# Design review of a minibinder for NhaX

The target is the stress response protein NhaX from Pullulanibacillus.

Target sequence: MKYDKVLIAFDGSEGSCRALEHAIDHIQGELTVATVVKVDKGTPLVAAPSAAQAEVNPVILNNANYQVPPNPGGAIVTPDQEVFRQQKEEELRVKGENVLHVAKQILASRQAKAHTEILEGKPEKRIVEHAEIHDYDLIVVGSRGLSGLKKLMLGSVSQKIVQDAECEVLVVK

Starting binder: GKRIKRVIFLFPLELDEDGELNETVEVFNPLDDEDDTVEIEVFVSPNGKVEVFVPNGGNVRVRLEVEDDLIYITVEMELDED

Predicted complex (target, then binder):
Amino acid sequence: MKYDKVLIAFDGSEGSCRALEHAIDHIQGELTVATVVKVDKGTPLVAAPSAAQAEVNPVILNNANYQVPPNPGGAIVTPDQEVFRQQKEEELRVKGENVLHVAKQILASRQAKAHTEILEGKPEKRIVEHAEIHDYDLIVVGSRGLSGLKKLMLGSVSQKIVQDAECEVLVVK
Amino acid sequence: GKRIKRVIFLFPLELDEDGELNETVEVFNPLDDEDDTVEIEVFVSPNGKVEVFVPNGGNVRVRLEVEDDLIYITVEMELDED
Repeated sequence: MKYDKVLIAFDGSEGSCRALEHAIDHIQGELTVATVVKVDKGTPLVAAPSAAQAEVNPVILNNANYQVPPNPGGAIVTPDQEVFRQQKEEELRVKGENVLHVAKQILASRQAKAHTEILEGKPEKRIVEHAEIHDYDLIVVGSRGLSGLKKLMLGSVSQKIVQDAECEVLVVK
Repeated sequence: GKRIKRVIFLFPLELDEDGELNETVEVFNPLDDEDDTVEIEVFVSPNGKVEVFVPNGGNVRVRLEVEDDLIYITVEMELDED
């Protein structure tokens, strides 16, 4: 199979490992292995630690004719907010690097080369978006195994990628 | 022209004790309801004959290729954007 730019969606699962191995062995093209690191939904991006620990009686704050209006000049990141943001960024980087370490081991064992990318957000959206922005002509995804089932099973992420991608999608069992 | 969406499924050619293979592939069909899928059945007989069964649907074409003991099923779905 011959393509120009190939994006392999990789999360370290056995399915994604088989997908990468197949791409290395059978697909001609410039390979990029991308992993997507999810953001915790309950983690606020700005002022979260202060806001989470400063639960105040809403009735008292609703005397807010006293205005505190906030100058949201508080939109400027304070030192505590900057530390929290830096810790979050480091956590995301470490998670992404751990997953890509598995991919790099596979690449090295097969004497193959590929670009690697760490994306942040929802995997199903970021993979499709990344493929469109950078003009990939194939997305490669893995599937769940057929444990006792006669049917190929797609995870929710792979199914959404198949549904939403504009380019071709290869599903490796 | 028509817009064509292509999905390729790959699985190993593994025959059972009777020398047969029977696999089912489900793919989302965007022209049916959002939750409907097209089931494609692939059967390999003991004499090596390969048969593919596709339900009656005007917008789906299926092509099967076998290479290096791998089965490639290409599903092409014609969309309504002509």

All structures and outcomes here are computer predictions, and none has been measured.

Step 1. The binder takes valine in place of Leu10, methionine in place of Pro30 and valine in place of Asp80. It scores above the starting design and becomes the parent for the next step. Val10, in the binder's first strand, keeps the backbone hydrogen bonds to target Val171 and Lys173 and the contacts with His22 and Val172, and adds target Leu170. Valine's branched side chain generally suits such strand pairing. Met30 reaches from a loop to target Val162, which proline did not, while position 80 stays clear of the target. Either new hydrophobic contact could explain the gain.

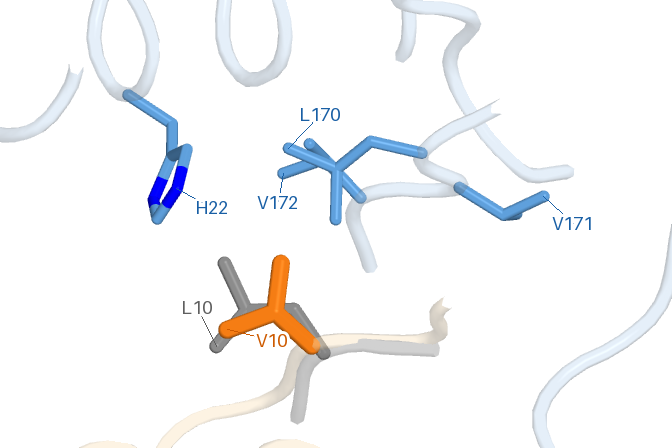
Valine in place of Leu10 beside target His22, Leu170, Val171 and Val172, with the old side chain gray, the new one orange and the target's residues blue. Dashes in these pictures mark polar contacts in a single prediction; a bond that most other predictions lack is treated as absent in the text.

Step 2. The swaps are threonine in place of Ile4, leucine in place of Val25 and lysine in place of Arg63. Predicted affinity rises, and all three are carried forward. In the binder's second strand, the longer Leu25 rests against target Leu152, which valine only grazed, and binder Phe28 gains a contact with target Leu154. Positions 4 and 63 make no lasting target contact, so fuller cover of the two leucines is the likeliest explanation.

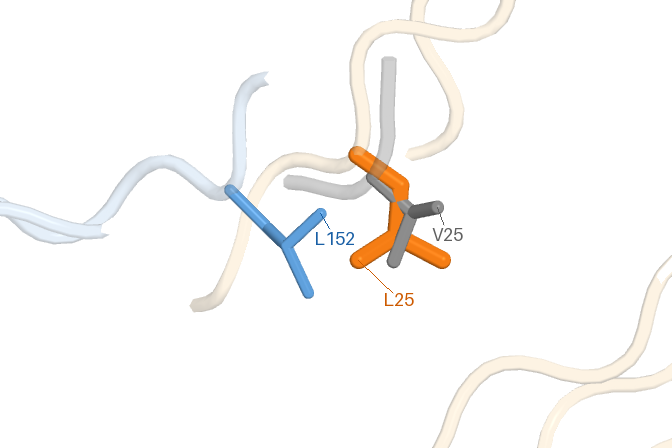
Leucine in place of Val25, with target Leu152.

Step 3. This variant has leucine in place of Ile8, serine in place of Phe9 and isoleucine in place of Glu23. It scores far below the parent, and the model cannot place it reliably. In the parent, Ile8 pairs with the backbone of target Val169 and Val171, Phe9 covers target Leu152 and Val171, and Glu23 forms a salt bridge with target Lys173. A small, polar serine would probably leave that hydrophobic patch uncovered, and isoleucine cannot supply the charge.

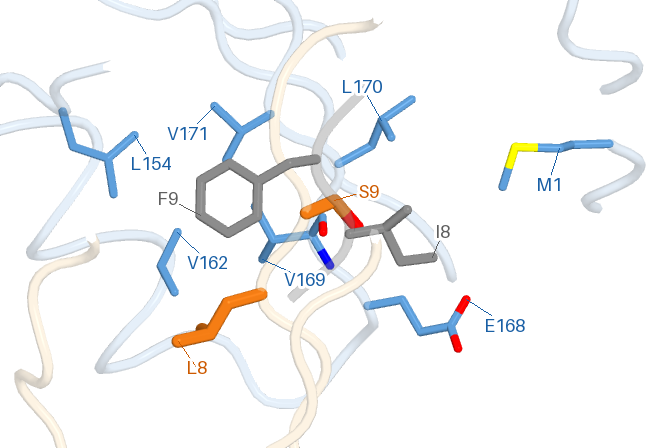
Leucine in place of Ile8 and serine in place of Phe9, overlaid on the parent's pose near target Leu154, Val162, Val169, Leu170 and Val171.

Step 4. The binder receives valine in place of Ile8, tryptophan in place of Asp16 and alanine in place of Phe28. It is expected to be a much weaker binder. Val8 preserves the strand pairing and the contact with target Leu170, while Trp16 gives up a marginal contact with target Lys150. The clearest loss is at position 28, where phenylalanine spanned target Leu154, Gln159, Val162 and Gln163 and alanine reaches only Gln159. Binder Glu39 also loses its salt bridge to target Lys151.

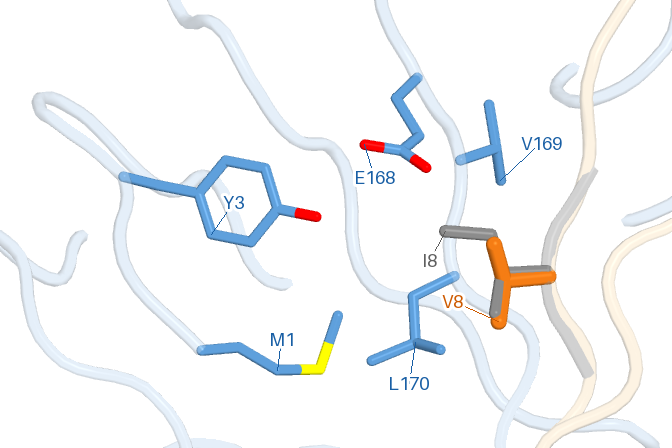
Valine in place of Ile8, with target Tyr3, Glu168, Val169 and Leu170.

Step 5. Aspartate goes in place of each of Lys5, Val10 and Asn22. The result is far inferior by the score, with no dependable binding mode. The parent's Lys5 hydrogen-bonds to the backbone of target Val162, Gln163 and Ala165, at the end of a helix where exposed carbonyls generally favor a positive group. Aspartate is ill suited to that spot, and at position 10 it would press a charge against target Leu170 and Val172. Asn22 only brushed target Lys150, so it seems the least likely cause.

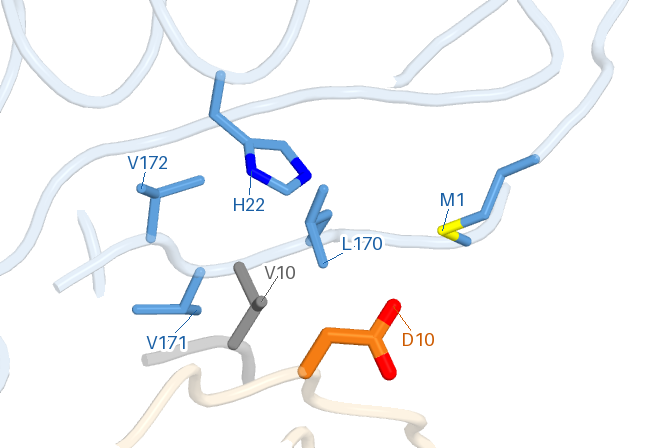
Aspartate in place of Val10, superimposed on the parent's pose by target His22, Leu170, Val171 and Val172.

Step 6. With histidine in place of Lys5 and lysine in place of Leu70, predicted affinity falls. His5 keeps the hydrogen bond to target Val162 but loses those to Gln163 and Ala165. Lys70, in the binder's last strand, still meets target His26 and adds His22. Since that side gains contact, the shorter, mostly neutral histidine is the more plausible cause.

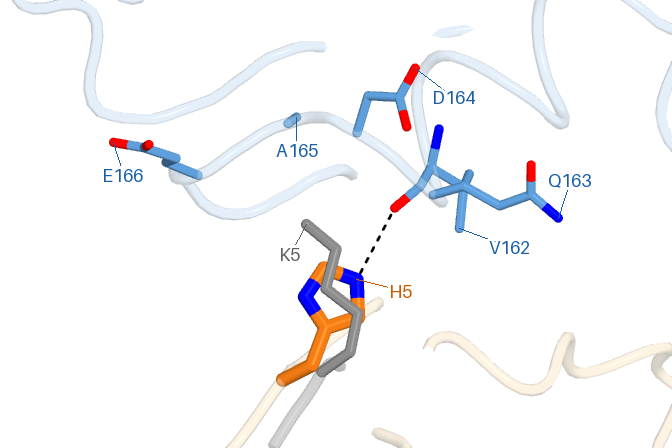
Histidine in place of Lys5, with the target stretch from Val162 to Glu166.

Step 7. The first strand gets leucine in place of Arg6, glutamate in place of Phe9 and leucine in place of Phe11. The combination is predicted to be very harmful, and its position on the target is uncertain. Leucine cannot reproduce Arg6's salt bridge with target Glu168, and Phe11's ring no longer exists to lie along target Lys173. Glu9 would put a charge against target Leu152 and Val171, probably a costly mismatch.

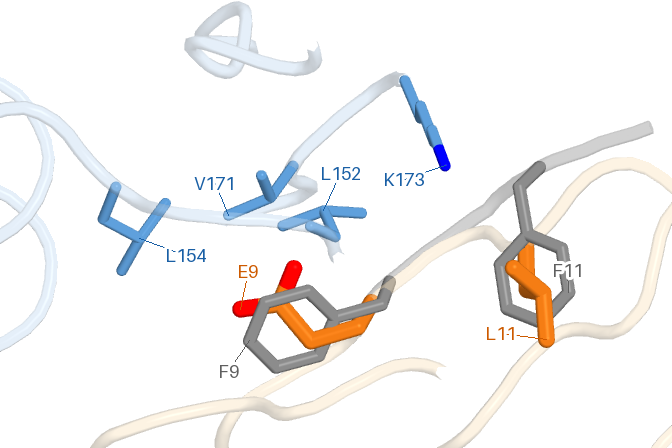
Glutamate in place of Phe9 and leucine in place of Phe11, set on the parent's pose with target Leu152, Leu154, Val171 and Lys173.

Step 8. The swaps are tryptophan in place of Phe9, leucine in place of Val10, threonine in place of Glu23 and arginine in place of Leu70. The design scores far below the parent and yields no trustworthy complex. Leucine at position 10 was compatible with the starting interface, so it is unlikely to explain this alone. Tryptophan may be too bulky for the patch at target Leu152 and Val171. Thr23 also forfeits the salt bridge to target Lys173, and Arg70 brings a charge to where leucine met target His26.

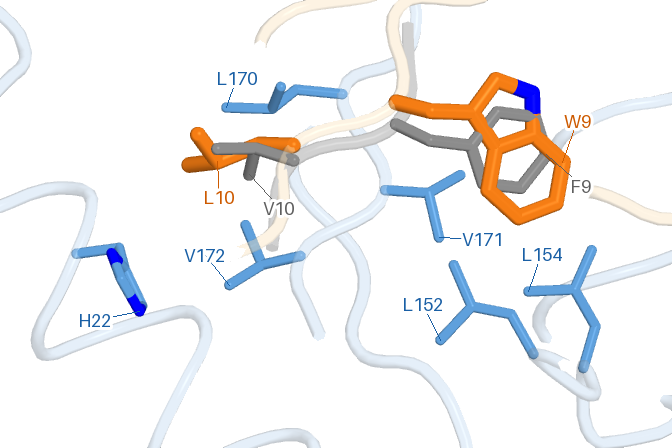
Leucine in place of Val10 and tryptophan in place of Phe9, with target His22, Leu152, Leu154, Leu170, Val171 and Val172.

Step 9. This step puts valine in place of Ile8, serine in place of Glu23, phenylalanine in place of Leu25 and glutamine in place of Glu26. Predicted affinity falls sharply. Val8 stays paired with the target, but the binder's second strand largely lets go. The salt bridges from Glu23 to target Lys173 and from Glu26 to target Lys151 disappear, and Phe25 fails to take over the contact with target Leu152. Binder Thr24 also loses its backbone hydrogen bonds to target Lys150 and Leu152. The release of this loop probably accounts for the drop.

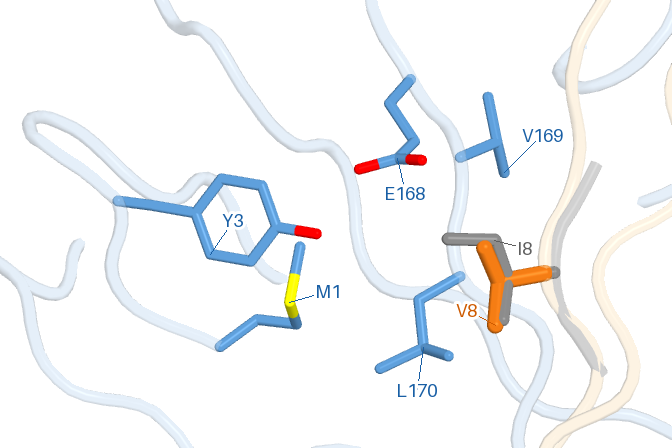
Valine in place of Ile8, near target Glu168, Val169 and Leu170.

Step 10. The binder has alanine in place of Lys5, valine in place of Leu25 and valine in place of Phe28. It is inferior to the parent by the score. Each side chain is smaller and makes less contact: Ala5 no longer reaches the target's helix end, Val25 only skims target Leu152, and Val28 keeps just target Gln159. A new contact between binder Met30 and target Gln163 apparently does not make up the difference.

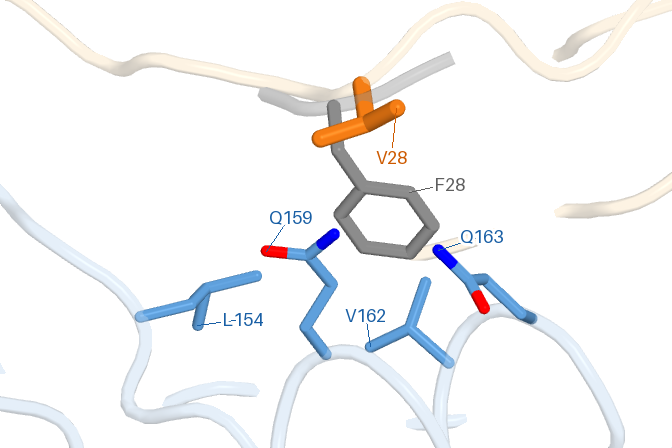
Valine in place of Phe28, with target Leu154, Gln159, Val162 and Gln163.

Step 11. The swaps are leucine in place of Ile8, arginine in place of Glu26 and valine in place of Phe28. The variant is expected to be a weaker binder. Leu8 maintains the strand pairing, so that swap alone may not explain the collapse in step 3. Arg26 touches target Met153 but sets a positive charge beside target Lys151, which loses its salt bridges to both Glu26 and Glu39 of the binder. Val28 again misses target Leu154 and Val162. Both repulsion and lost hydrophobic contact could contribute.

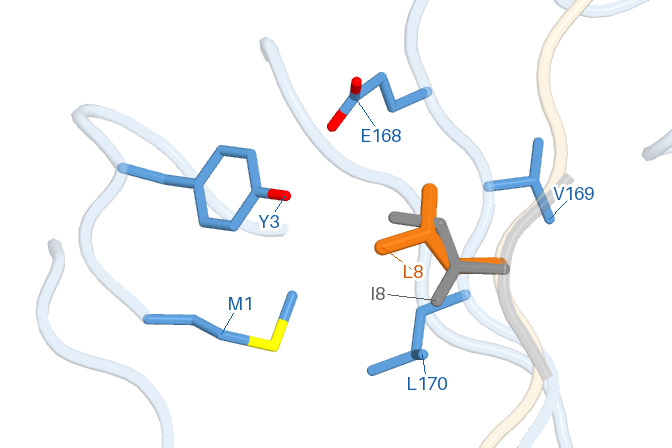
Leucine in place of Ile8, with target Tyr3, Glu168, Val169 and Leu170.

Step 12. The second strand takes phenylalanine in place of Leu21 and proline in place of Phe28. The pair is predicted to be helpful, and this design becomes the parent. Position 21 makes no stable target contact before or after. Pro28 retains target Leu154, Gln159 and Val162, so an aromatic ring is evidently not required. Holding the two hydrophobic residues, which alanine and valine both lost, may matter more than size. Elsewhere, binder Phe11 takes up target Leu152 as Leu25 leaves it, and binder Glu34 gains a hydrogen bond to target Gln163, while Lys5 loses its bond to target Val162.

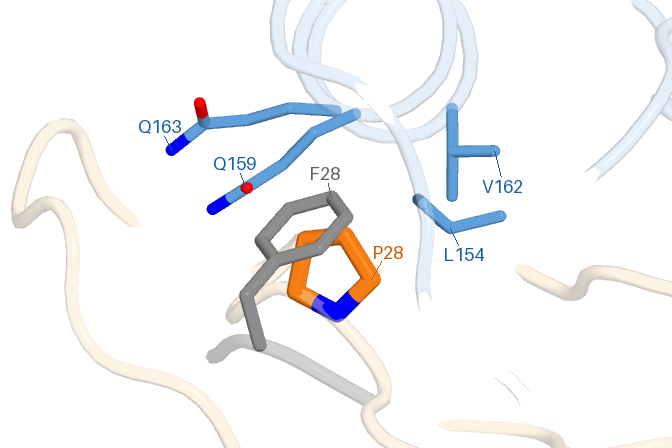
Proline in place of Phe28, with target Leu154, Gln159, Val162 and Gln163.

Step 13. Two binder loops change, with alanine in place of Pro46 and glycine in place of Asn59. The design scores below the parent. Neither position touches the target steadily, so direct contacts do not explain the result. Some contacts are gained elsewhere, but binder Val10 leaves target Val172, and the salt bridges from Asp16 to target Lys150 and from Glu23 to target Lys173 are lost. More flexible loops might unsettle the fold.

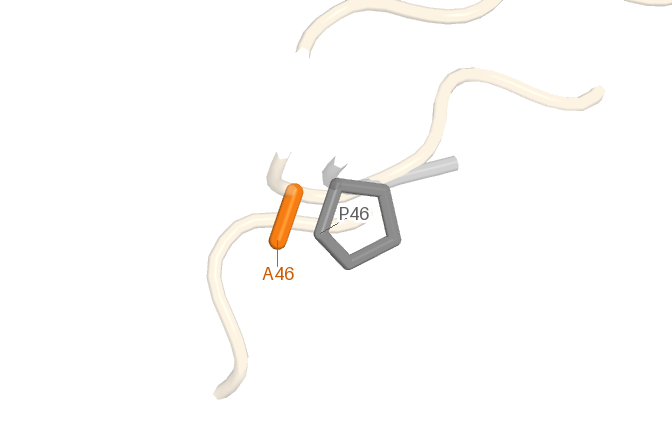
Alanine in place of Pro46, with the parent overlaid on the new pose and no target residue near enough to draw.

Step 14. With glutamate in place of Ile8 and aspartate in place of Glu26, predicted affinity falls steeply and no convincing complex emerges. Glu8 would bring a charge against target Leu170, close to the acidic Glu168. Asp26 keeps its charge but may be too short to reach target Lys151, and aspartate is generally a poor strand former.

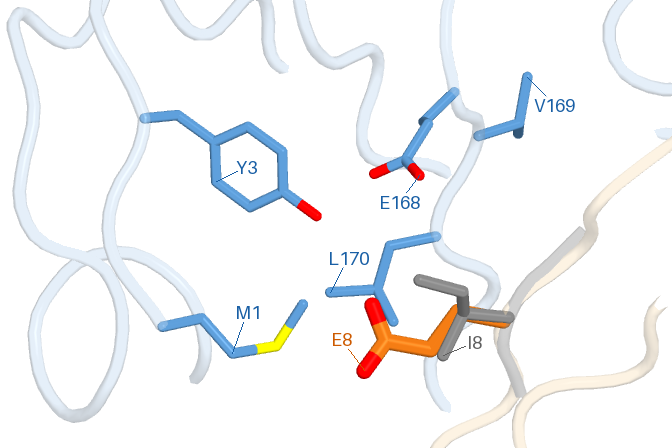
Glutamate in place of Ile8, placed on the parent's pose beside target Glu168, Val169 and Leu170.

Step 15. The binder gets leucine in place of Lys5, glutamine in place of Arg6, alanine in place of Asp35 and glutamine in place of Tyr72. It is far inferior by the score, and its placement is unresolved. The swaps remove the charged groups that met the target's helix end, Glu168 and Lys160, along with the ring that lay against target Met1 and His22. The losses may add up, and none can be singled out.

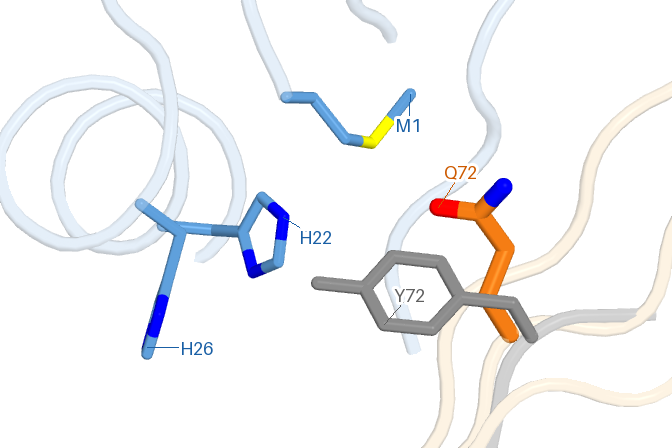
Glutamine in place of Tyr72, overlaid on the parent's pose with target Met1, His22 and His26.

Step 16. The swaps are glutamate in place of Pro12, proline in place of Glu34, tryptophan in place of Thr37 and leucine in place of Glu81. Predicted affinity rises, the binder shifts on the target, and all four are kept. In the third strand, Thr37 only grazed target Gln159, whereas Trp37 lies across target Lys151, Leu152 and Met153, a largely nonpolar surface suited to a broad ring. Pro34 trades the hydrogen bond to target Gln163 for contact with Gln159, Leu81 meets target Glu166, and Glu12 stays off the target. The added packing seems to outweigh the loss of the binder's Asp16 and Glu23 salt bridges, though tryptophan's share is not isolated.

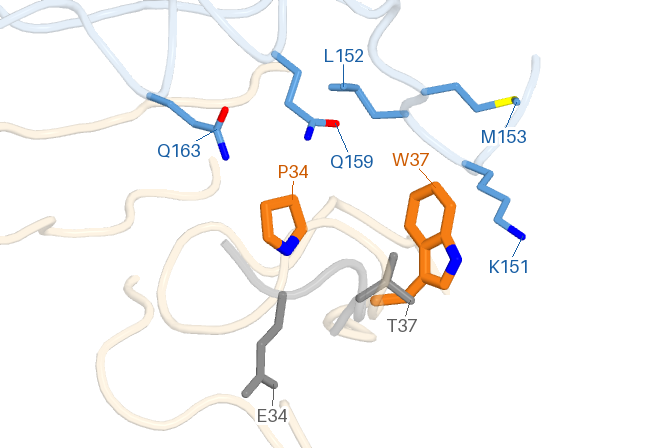
Tryptophan in place of Thr37 and proline in place of Glu34, with the parent superimposed on the new pose beside target Lys151, Leu152, Met153, Gln159 and Gln163.

The design from step 16 is the best overall. It combines the swaps of steps 1, 2, 12 and 16, scores far above the start, and has a confidently predicted interface.

Final binder: GKRTKRVIFVFELELDEDGEFNETLEVPNMLDDPDDWVEIEVFVSPNGKVEVFVPNGGNVRVKLEVEDDLIYITVEMELVLD

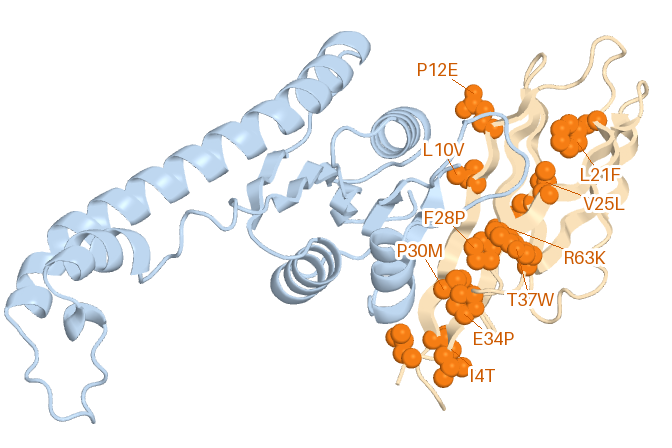
The final complex, with the target pale blue, the binder pale orange and the side chains that differ from the start as orange spheres.

The predictions favor a binder whose first strand pairs with the target's backbone from Val169 to Lys173 and presents hydrophobic side chains: Val7 to target Val162, Ile8 and Val10 to Leu170, and Phe9 to Leu152 and Val171, with Phe11 alongside. At the start of that strand they favor long, positive side chains, with Lys5 at the target's helix end and Arg3 and Arg6 facing target Glu166 and Glu168.

They also favor holding the target loop from Lys150 to Leu154. Binder Glu26 supplies backbone pairing and a salt bridge to target Lys151, while Pro28 and Trp37 add nonpolar cover and Met30 extends it to target Val162. The salt bridge to target Lys173 appears dispensable when packing grows elsewhere.

The changes to avoid, by these predictions, are acidic residues at binder positions 8 to 10, any of the tested replacements for Phe9 or Lys5, loss or reversal of the charge at position 26, and alanine or valine at position 28. Every swap was made alongside others, so these preferences are inferred from combinations.